# A minibinder for a Gilvibacter protein

The target was a type 1 periplasmic binding fold superfamily protein from Gilvibacter.

Target sequence: MKKNLLLLATAVSLVFGACSNDDDNTPDEVNEEEVITTLILTLTPEGGGPTVTFQSEDLDGDGPGEPELTISGQLAPNTTYTSTIVFLNATEDPAENITLEVIQEADEHQVFYLPSSALNLTPTYLDGDGNGNPLGVLMGFTTGENSFGSLTIVLRHEPNKPNDGTLADAGGETDISVTFDNVTIQ

Starting binder sequence: QDKPKREAQIIEIQIEQLESFIKILEEQEENGKDDDSKFDKVLKKLKNIKAILEEALKKKKKKRQ

This is the structural model for those sequences.
Amino acid sequence: MKKNLLLLATAVSLVFGACSNDDDNTPDEVNEEEVITTLILTLTPEGGGPTVTFQSEDLDGDGPGEPELTISGQLAPNTTYTSTIVFLNATEDPAENITLEVIQEADEHQVFYLPSSALNLTPTYLDGDGNGNPLGVLMGFTTGENSFGSLTIVLRHEPNKPNDGTLADAGGETDISVTFDNVTIQ
Amino acid sequence: QDKPKREAQIIEIQIEQLESFIKILEEQEENGKDDDSKFDKVLKKLKNIKAILEEALKKKKKKRQ
Repeated sequence: MKKNLLLLATAVSLVFGACSNDDDNTPDEVNEEEVITTLILTLTPEGGGPTVTFQSEDLDGDGPGEPELTISGQLAPNTTYTSTIVFLNATEDPAENITLEVIQEADEHQVFYLPSSALNLTPTYLDGDGNGNPLGVLMGFTTGENSFGSLTIVLRHEPNKPNDGTLADAGGETDISVTFDNVTIQ
Repeated sequence: QDKPKREAQIIEIQIEQLESFIKILEEQEENGKDDDSKFDKVLKKLKNIKAILEEALKKKKKKRQ
């Protein structure tokens, strides 16, 4: 093994090595694409009843995030909800509504809603982009029987559209990903 | 921390976003060749949500006074 040859080749790589401290194994540099501090999903039952709000907020923004996650209540069983999502940059005053950019660039975005297998929750897209492919700012959610699980919400930038509904097929870059672990249908 | 003020600001943002969606769908329906009830059902859902948010906003602003 020629360590001396590697040293000559890595002279250029040392410049990259010196910069890698900002690049702490975070190839998904969400902050460079869009700054999203706040995610709010609001579900309104079609037959009446309380609105349920899922909120993630990362006010401190220290890298791998300790967002404050809240769910305002339980989802009712056997109920159809209509939902909207809002993405904010609250480092700005007033807070910037990033969702308007997602809507304007709908062909280059998709929001994914991924319930765990134990959660009897079925998402349905109600909106689309300029080509009729799903966007995900406006959703339907249908609940089944009592259950408990998680909901993962992912905003992708420049995914393949159309895709098969999976993150793997969609590709692209993650703008934000949040998992709510305390989702209750009861 | 002004939790009621922030809640009102969030509701205002949600209302404005819904107004943008409603406008887009109404323009598409007005220019469309068909009376497809699909857009009408989505529009009805959005207008209902907007009304709920407007009532919530009114309550938040009144309590601050």

Every structure and binding outcome here was predicted by computation, and none came from an experiment.

## Contacts along the two binder helices

The first trial put lysine in place of Arg6, leucine in place of Ile10 and tyrosine in place of Ile13, all on the binder's first helix. Arg6 had formed a salt bridge with the target's Glu57, Ile10 had rested on its Ile40, and Ile13 on its Leu88 and Asn97. The predicted effect on binding was strongly unfavorable, so the starting sequence remained the working design.

The binder shifted and the salt bridge disappeared, although Leu10 and Tyr13 kept the old partners and Tyr13 added hydrogen bonds to target Ala95 and Asn97. Perhaps the bulky ring displaced the helix, but we cannot single out one substitution.

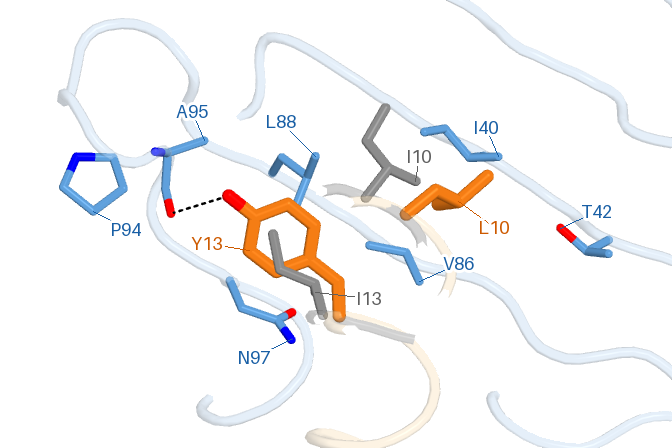
Tyrosine in place of Ile13 and leucine in place of Ile10, with old side chains gray, new ones orange, and target residues, including Ile40, Leu88 and Asn97, blue. These views use one predicted model apiece and draw its polar contacts as dashes; the discussion ignores those that don't recur across predictions.

Next came tyrosine in place of Arg6, the partner of target Glu57, with tryptophan in place of Gln28, which sat farther along the first helix without a lasting contact. Against the target, this variant was predicted to perform far worse than the working design, and it was dropped. No reliable bound arrangement emerged, so there were no new contacts to explain the loss.

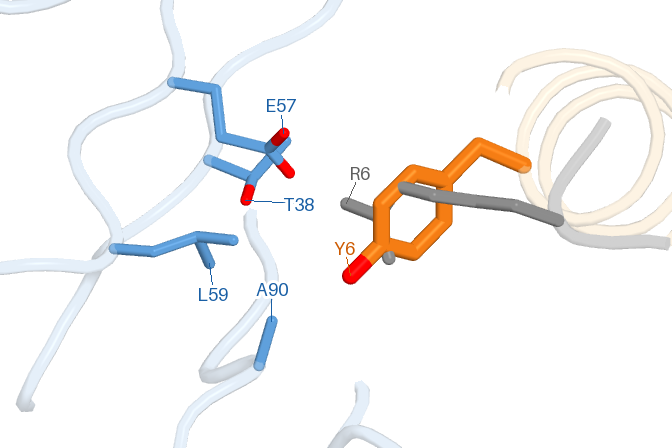
Tyrosine in place of Arg6, near target Thr38, Glu57 and Leu59.

On the second helix, a trial put isoleucine in place of Lys45, which had paired with target Glu46 and leaned on target Thr82. As a result, predicted affinity decreased, and the lysine stayed. Ile45 kept the Thr82 contact and reached target Leu138, but could not form a salt bridge. In this pose, the added hydrophobic contact apparently did not repay the lost charge pair.

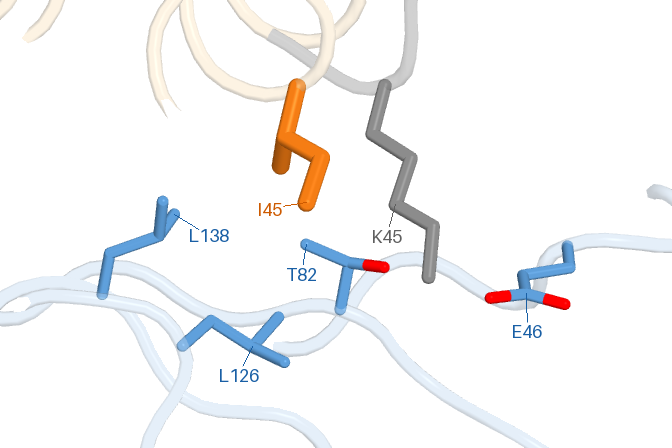
Isoleucine in place of Lys45, beside target Glu46, Thr82 and Leu138.

The following trial combined leucine in place of Arg6, histidine in place of Gln17 and asparagine in place of Lys45. Arg6 and Lys45 had supplied salt bridges, while Gln17, midway along the first helix, had hydrogen-bonded to the target's Asn97, Thr99 and Ile85 backbone. When these went into the binder, modelled affinity fell steeply, and none was kept. The variant could not be placed with confidence, plausibly because so much polar pairing had been disturbed at once.

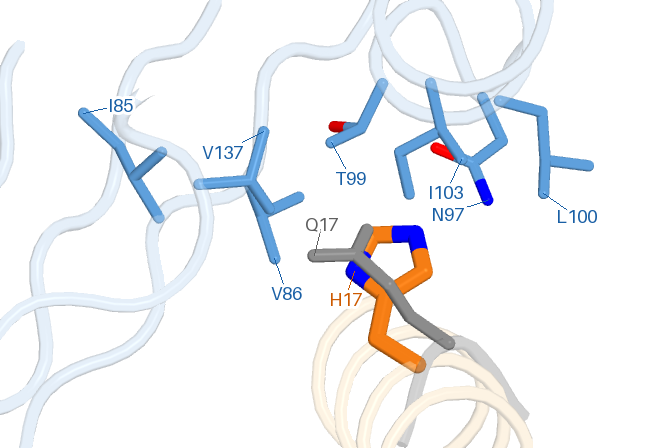
Histidine in place of Gln17, facing target Ile85, Asn97 and Thr99.

Then came arginine in place of Ile13, alanine in place of Lys45 and isoleucine in place of Leu46. On the target, Ile13 had touched Leu88 and Asn97, Lys45 had met Glu46 and Thr82, and Leu46 had lain against Leu138. The variant showed greatly reduced binding in the prediction and was discarded. Its placement was uncertain, though a charge beside target Leu88 might have been one cost.

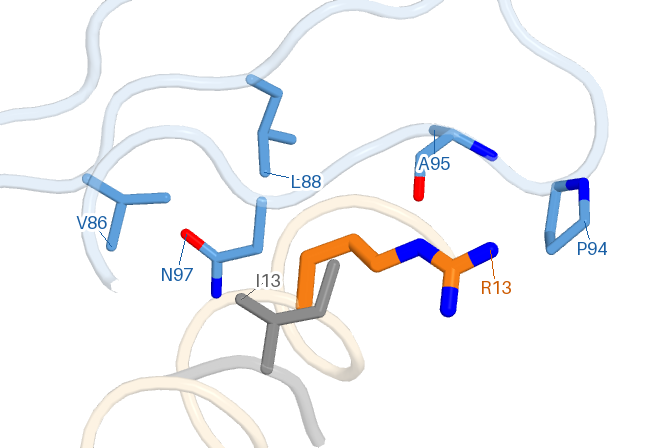
Arginine in place of Ile13, near target Val86, Leu88 and Asn97.

Another trial used glutamate in place of Asn31, serine in place of Asp40 and glycine in place of Leu46. Only Leu46 had held a steady contact, with target Leu138. The computed effect on binding was very unfavorable, leaving the working design unchanged. No dependable complex formed in the model. Glycine removes a packing side chain and tends to destabilize helices, which made it a reasonable but unproven suspect.

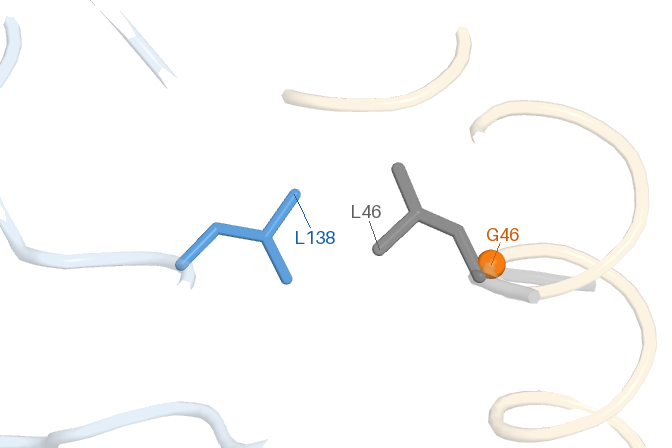
Glycine in place of Leu46 beside target Leu138, with the variant laid onto the earlier design's pose.

The next variant carried arginine in place of Lys5, threonine in place of Lys45 and isoleucine in place of Leu53. Of these, only Lys45 had consistently engaged the target, at Glu46 and Thr82. The variant was predicted to perform much worse than the working design and was set aside. Its position on the target was unresolved. Losing the salt bridge may have mattered, as may putting beta-branched residues, which suit helices less well, into the second helix.

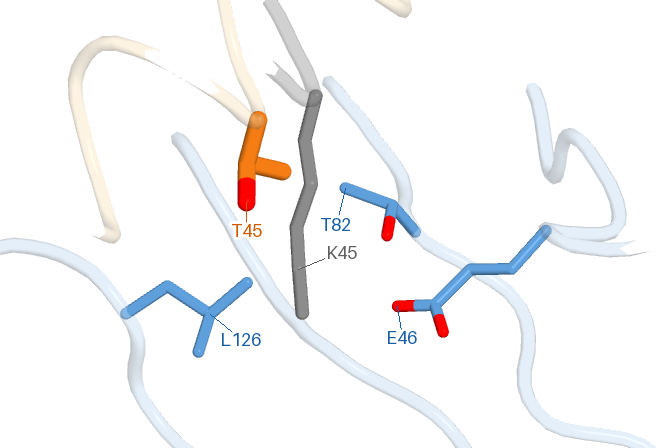
Threonine in place of Lys45, near target Glu46, Thr82 and Leu126.

## The middle of the first helix and the surrounding contacts

One trial simply put methionine in place of Leu18, which had grazed target Thr84. With that substitution, predicted affinity held about level, and leucine was retained. The flexible methionine settled more fully against Thr84, but the closer contact seemed to be worth little.

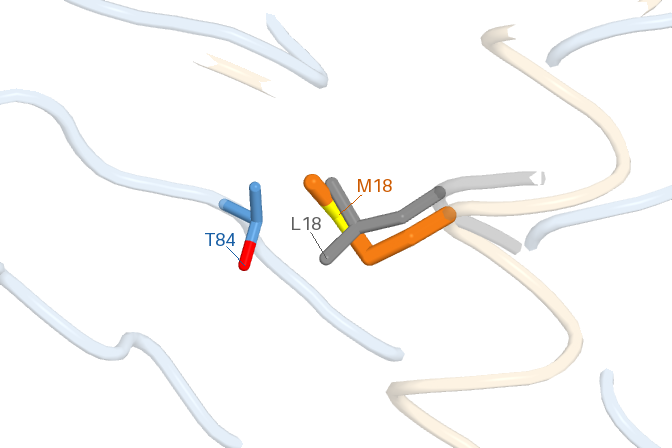
Methionine in place of Leu18, beside target Thr84.

Leucine in place of Ile10 then returned, with tyrosine in place of Gln17 and glutamate in place of Leu46. On the target, Ile10 had covered Ile40, Gln17 had bonded to Ile85, Asn97 and Thr99, and Leu46 had touched Leu138. When these entered the binder, computed affinity dropped sharply, and they went no further. There was no trustworthy pose to inspect. A large ring at a polar site and a charge facing leucine were both plausible penalties.

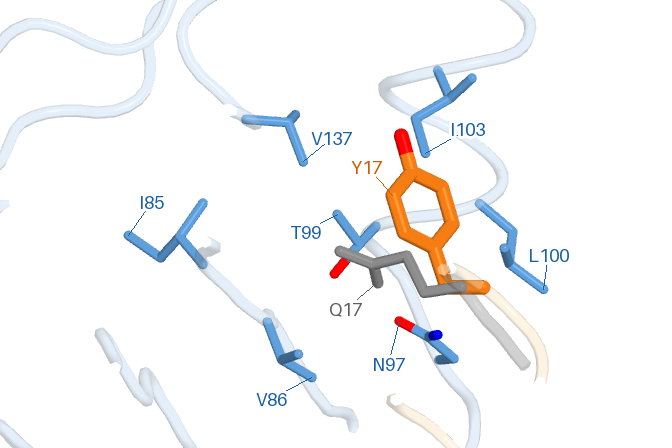
Tyrosine in place of Gln17 near target Ile85, Asn97 and Thr99, with the variant laid onto the earlier design's pose.

Next, tryptophan in place of Gln28 was paired with glutamine in place of Ala56, on the second helix. Neither old residue had a persistent target partner. The variant showed improved predicted binding and became the working design.

Trp28 lay against the target loop at Asp129 and Gly130, while Gln56 only brushed target Thr51. The binder shifted, bringing its Ile24, Val42 and Lys45 against target Gln104, Leu138 and Leu126, respectively, and taking its Ile49 off target Thr44. Glycine leaves the backbone accessible to a flat ring, which may explain the gain, although neither substitution was tested alone.

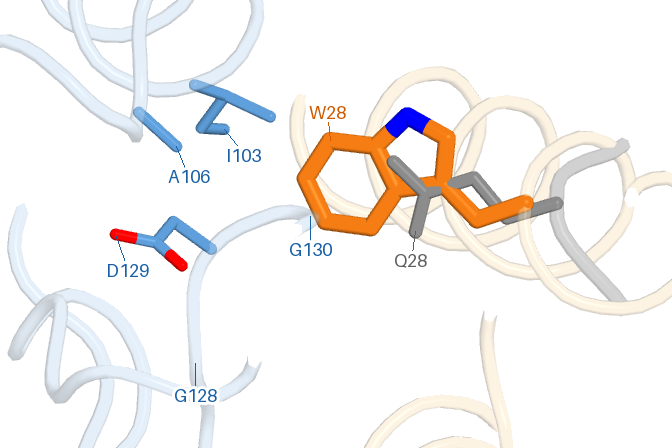
Tryptophan in place of Gln28 near target Asp129 and Gly130, with the earlier binder laid onto the variant's pose.

Onto that design went alanine in place of Ile13, asparagine in place of Gln17 and threonine in place of Lys45. Ile13 had touched target Leu88 and Asn97, and Lys45 target Glu46 and Leu126. Gln17, besides its hydrogen bonds, had rested against target Thr99, Leu100 and Ile103. The modelled effect on binding was heavily unfavorable, and the combination was rejected.

Ala13 touched target Val86 and Asn97 but no longer Leu88, Asn17 kept a hydrogen bond only to target Asn97, and Thr45 lost the salt bridge. Shortening all these side chains probably gave up too much, despite new contacts from binder Lys5 and Glu16.

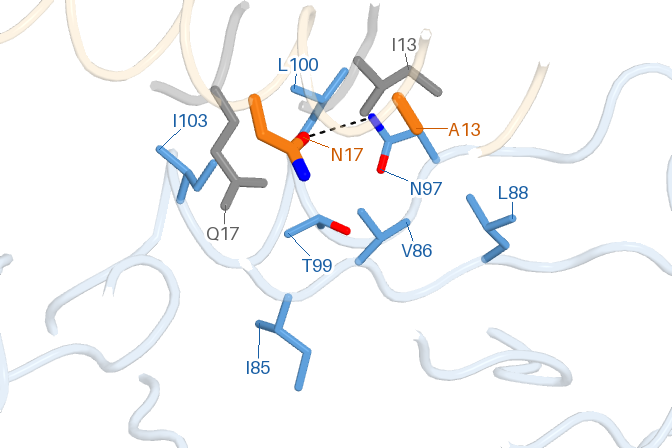
Asparagine in place of Gln17 and alanine in place of Ile13, near target Val86, Leu88, Asn97 and Thr99.

Histidine in place of Arg6 was then tried alone, at the salt bridge to target Glu57. Against the target, this variant performed on par with the working design in the prediction, and arginine stayed. His6 hardly reached Glu57, suggesting that this salt bridge was dispensable here. We should therefore hesitate to blame the earlier losses on its removal.

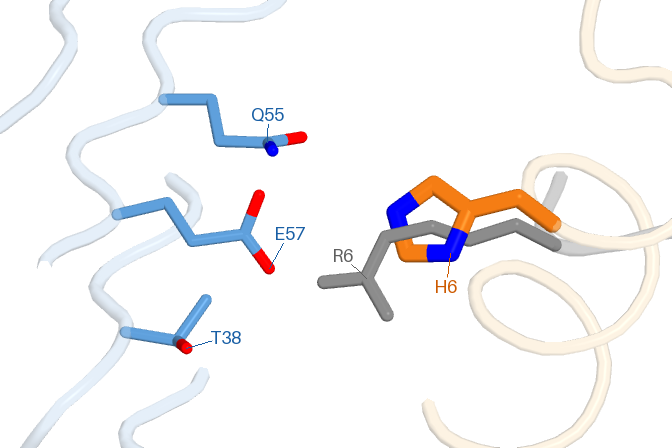
Histidine in place of Arg6, near target Thr38, Gln55 and Glu57.

The next trial put lysine in place of Ile13 and valine in place of both Ile49 and Ile52. Ile13 had contacted target Leu88 and Asn97, while on the second helix Ile49 had met target Thr82 and Ile52 had skimmed target Thr44. As a result, expected affinity decreased greatly, and the isoleucines remained.

Lys13 still reached Leu88 and hydrogen-bonded to target Ala95 and Asn97, and the valines contacted the same threonines. However, binder Gln17 lost its bond to Asn97 and its contact with target Leu100. These changes did not clearly explain so large a fall, though position 13 may prefer a branched hydrophobic side chain.

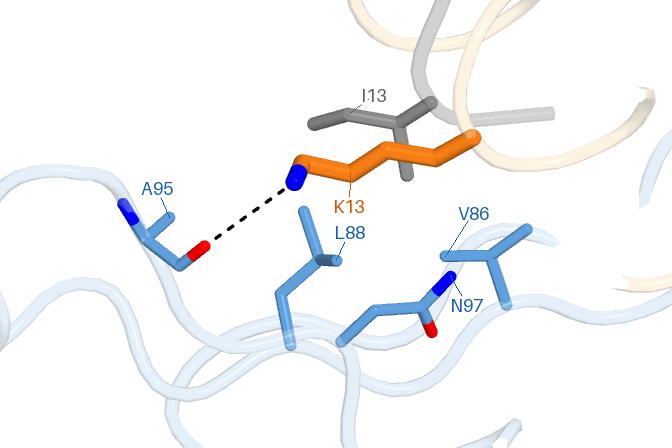
Lysine in place of Ile13, beside target Leu88, Ala95 and Asn97.

Asparagine in place of Gln17 then appeared by itself. The glutamine had bonded to target Ile85, Asn97 and Thr99, and also touched target Leu100 and Ile103. When asparagine went in, predicted affinity rose, and this became the working design.

Asn17 gave up Ile85 and Leu100 but kept the bonds to Asn97 and Thr99. Binder Glu16 gained a hydrogen bond to target Asn97, Arg6 gained one to target Gln55, and Ile13 reached target Val86. The shorter amide may have let the helix seat better. Its earlier poor showing therefore probably involved its companions, Ala13 and Thr45.

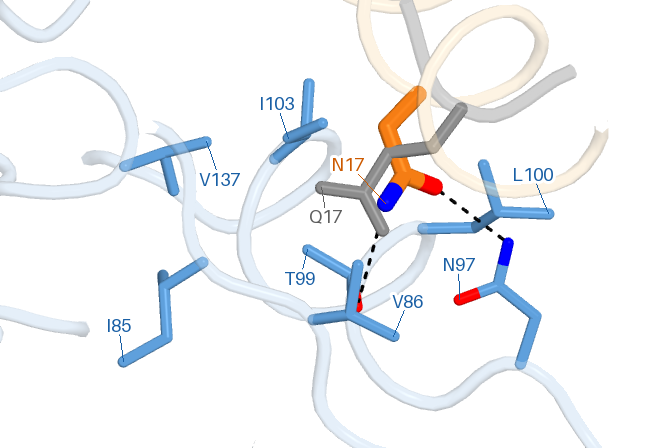
Asparagine in place of Gln17, facing target Asn97, Thr99 and Ile103.

## The binder's loop and its flanking helices

The following trial introduced valine in place of Asp34, in the binder's loop, with threonine in place of Val42 and isoleucine in place of Lys45. Asp34 had lacked a regular partner, Val42 had touched target Asp127, and Lys45 by then only rested on target Leu126. The variant showed improved binding in the model, and all three substitutions joined the working design.

Binder Thr42 kept the Asp127 contact and hydrogen-bonded to the Leu126 backbone, as suits a valine-shaped residue with a hydroxyl. Ile45 met target Leu138, Val34 skimmed the target loop around Gly130, and binder Phe39 reached target Gly128. Isoleucine at 45 had been unfavorable before, but this time there was no salt bridge to sacrifice. It may have helped or merely been tolerated.

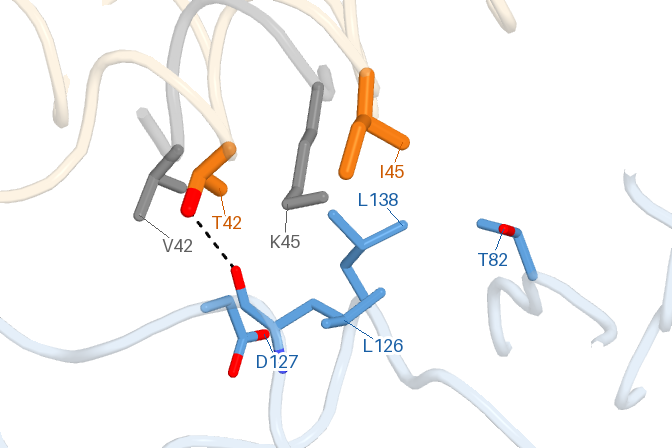
Threonine in place of Val42 and isoleucine in place of Lys45, near target Leu126, Asp127 and Leu138.

Then came threonine in place of Asn17, phenylalanine in place of Leu25 and valine in place of Ile49. Asn17 had bonded to target Asn97 and Thr99. Leu25 had lightly touched target Gly128, and Ile49 had grazed target Thr82, Thr84 and Leu138. The predicted effect on binding was severely unfavorable, so the working design stood.

Thr17 lost the hydrogen bond to Thr99. Phe25 pressed against Gly128, but binder Phe39 lost that contact and binder Lys33 lost a salt bridge to target Asp107. Either site could have contributed.

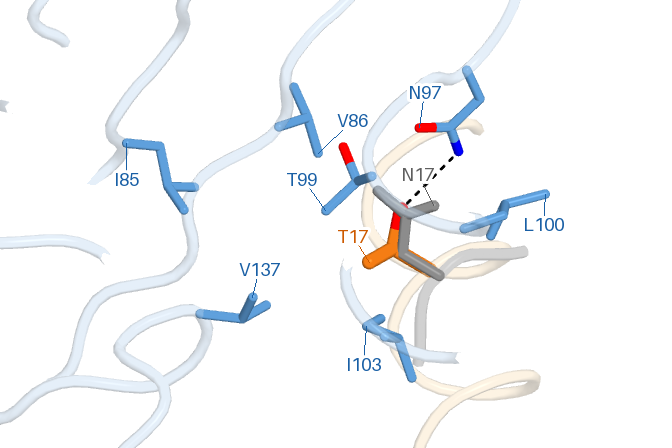
Threonine in place of Asn17, near target Val86, Asn97 and Thr99.

Histidine in place of Leu25 changed only the first-helix residue that had skimmed target Gly128. This variant was predicted to perform worse than the working design and was not kept. His25 made similarly faint contact, but the binder's Lys33 salt bridge and Phe39 contact vanished again, despite gains elsewhere. Both rings tried at position 25 may have disturbed the seating of the binder's loop region.

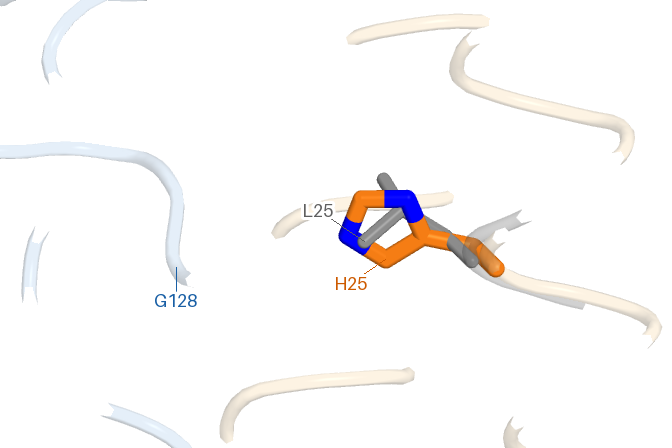
Histidine in place of Leu25, beside target Gly128.

On the same helix, leucine in place of Ser20 replaced a residue that had hydrogen-bonded to target Gln104. Computed affinity held roughly steady, and serine stayed. Leu20 nestled against target Leu100, Ile103 and Gln104, so hydrophobic packing apparently made up for the hydrogen bond.

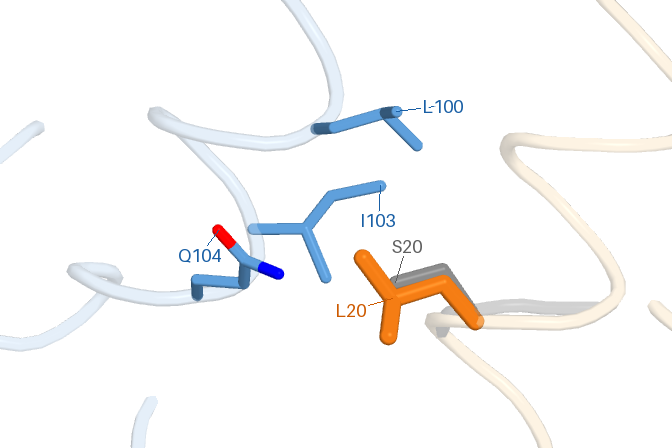
Leucine in place of Ser20, beside target Leu100, Ile103 and Gln104.

## The interface as a whole

The best design carried Asn17, Trp28, Val34, Thr42, Ile45 and Gln56, and was predicted to bind far better than the start, with a confidently modelled interface.

Final binder sequence: QDKPKREAQIIEIQIENLESFIKILEEWEENGKVDDSKFDKTLKILKNIKAILEEQLKKKKKKRQ

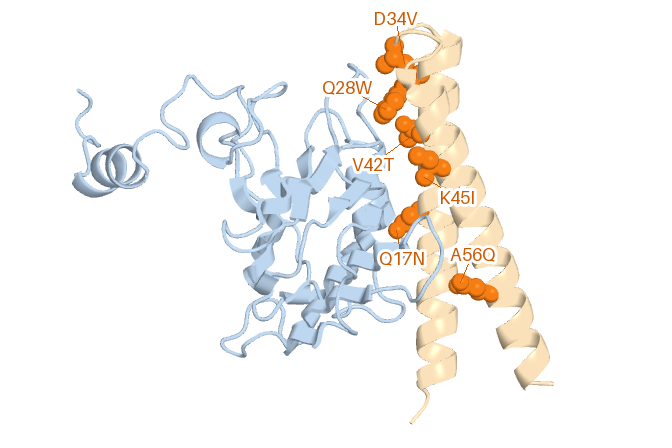
The whole final complex, with the target pale blue, the binder pale orange and side chains that differ from the start as orange spheres.

So what did this target want? Along the binder's first helix, the predictions favored hydrophobic side chains at Ile10, Ile13 and Phe21, facing target Ile40, Leu88 and the patch around Ile103 and Val137. Between them, they favored a short amide at position 17, bonded to target Asn97 and Thr99, with binder Gln14 and Glu16 adding hydrogen bonds nearby.

The favored designs also held the target loop from Leu126 to Gly130, using aromatic Trp28 and Phe39 and a small polar Thr42, and covered target Leu138 with aliphatic Ile45 and Leu46. Several of these arrived in groups, so their individual worth remained uncertain. Positions 6, 18 and 20 each tolerated an alternative.

The predictions argued against rings at position 25, and against replacing Lys45 while it still paired with target Glu46. Every variant that altered binder Ile10, Ile13 or Leu46 also fared far worse in predicted binding, though always alongside other substitutions.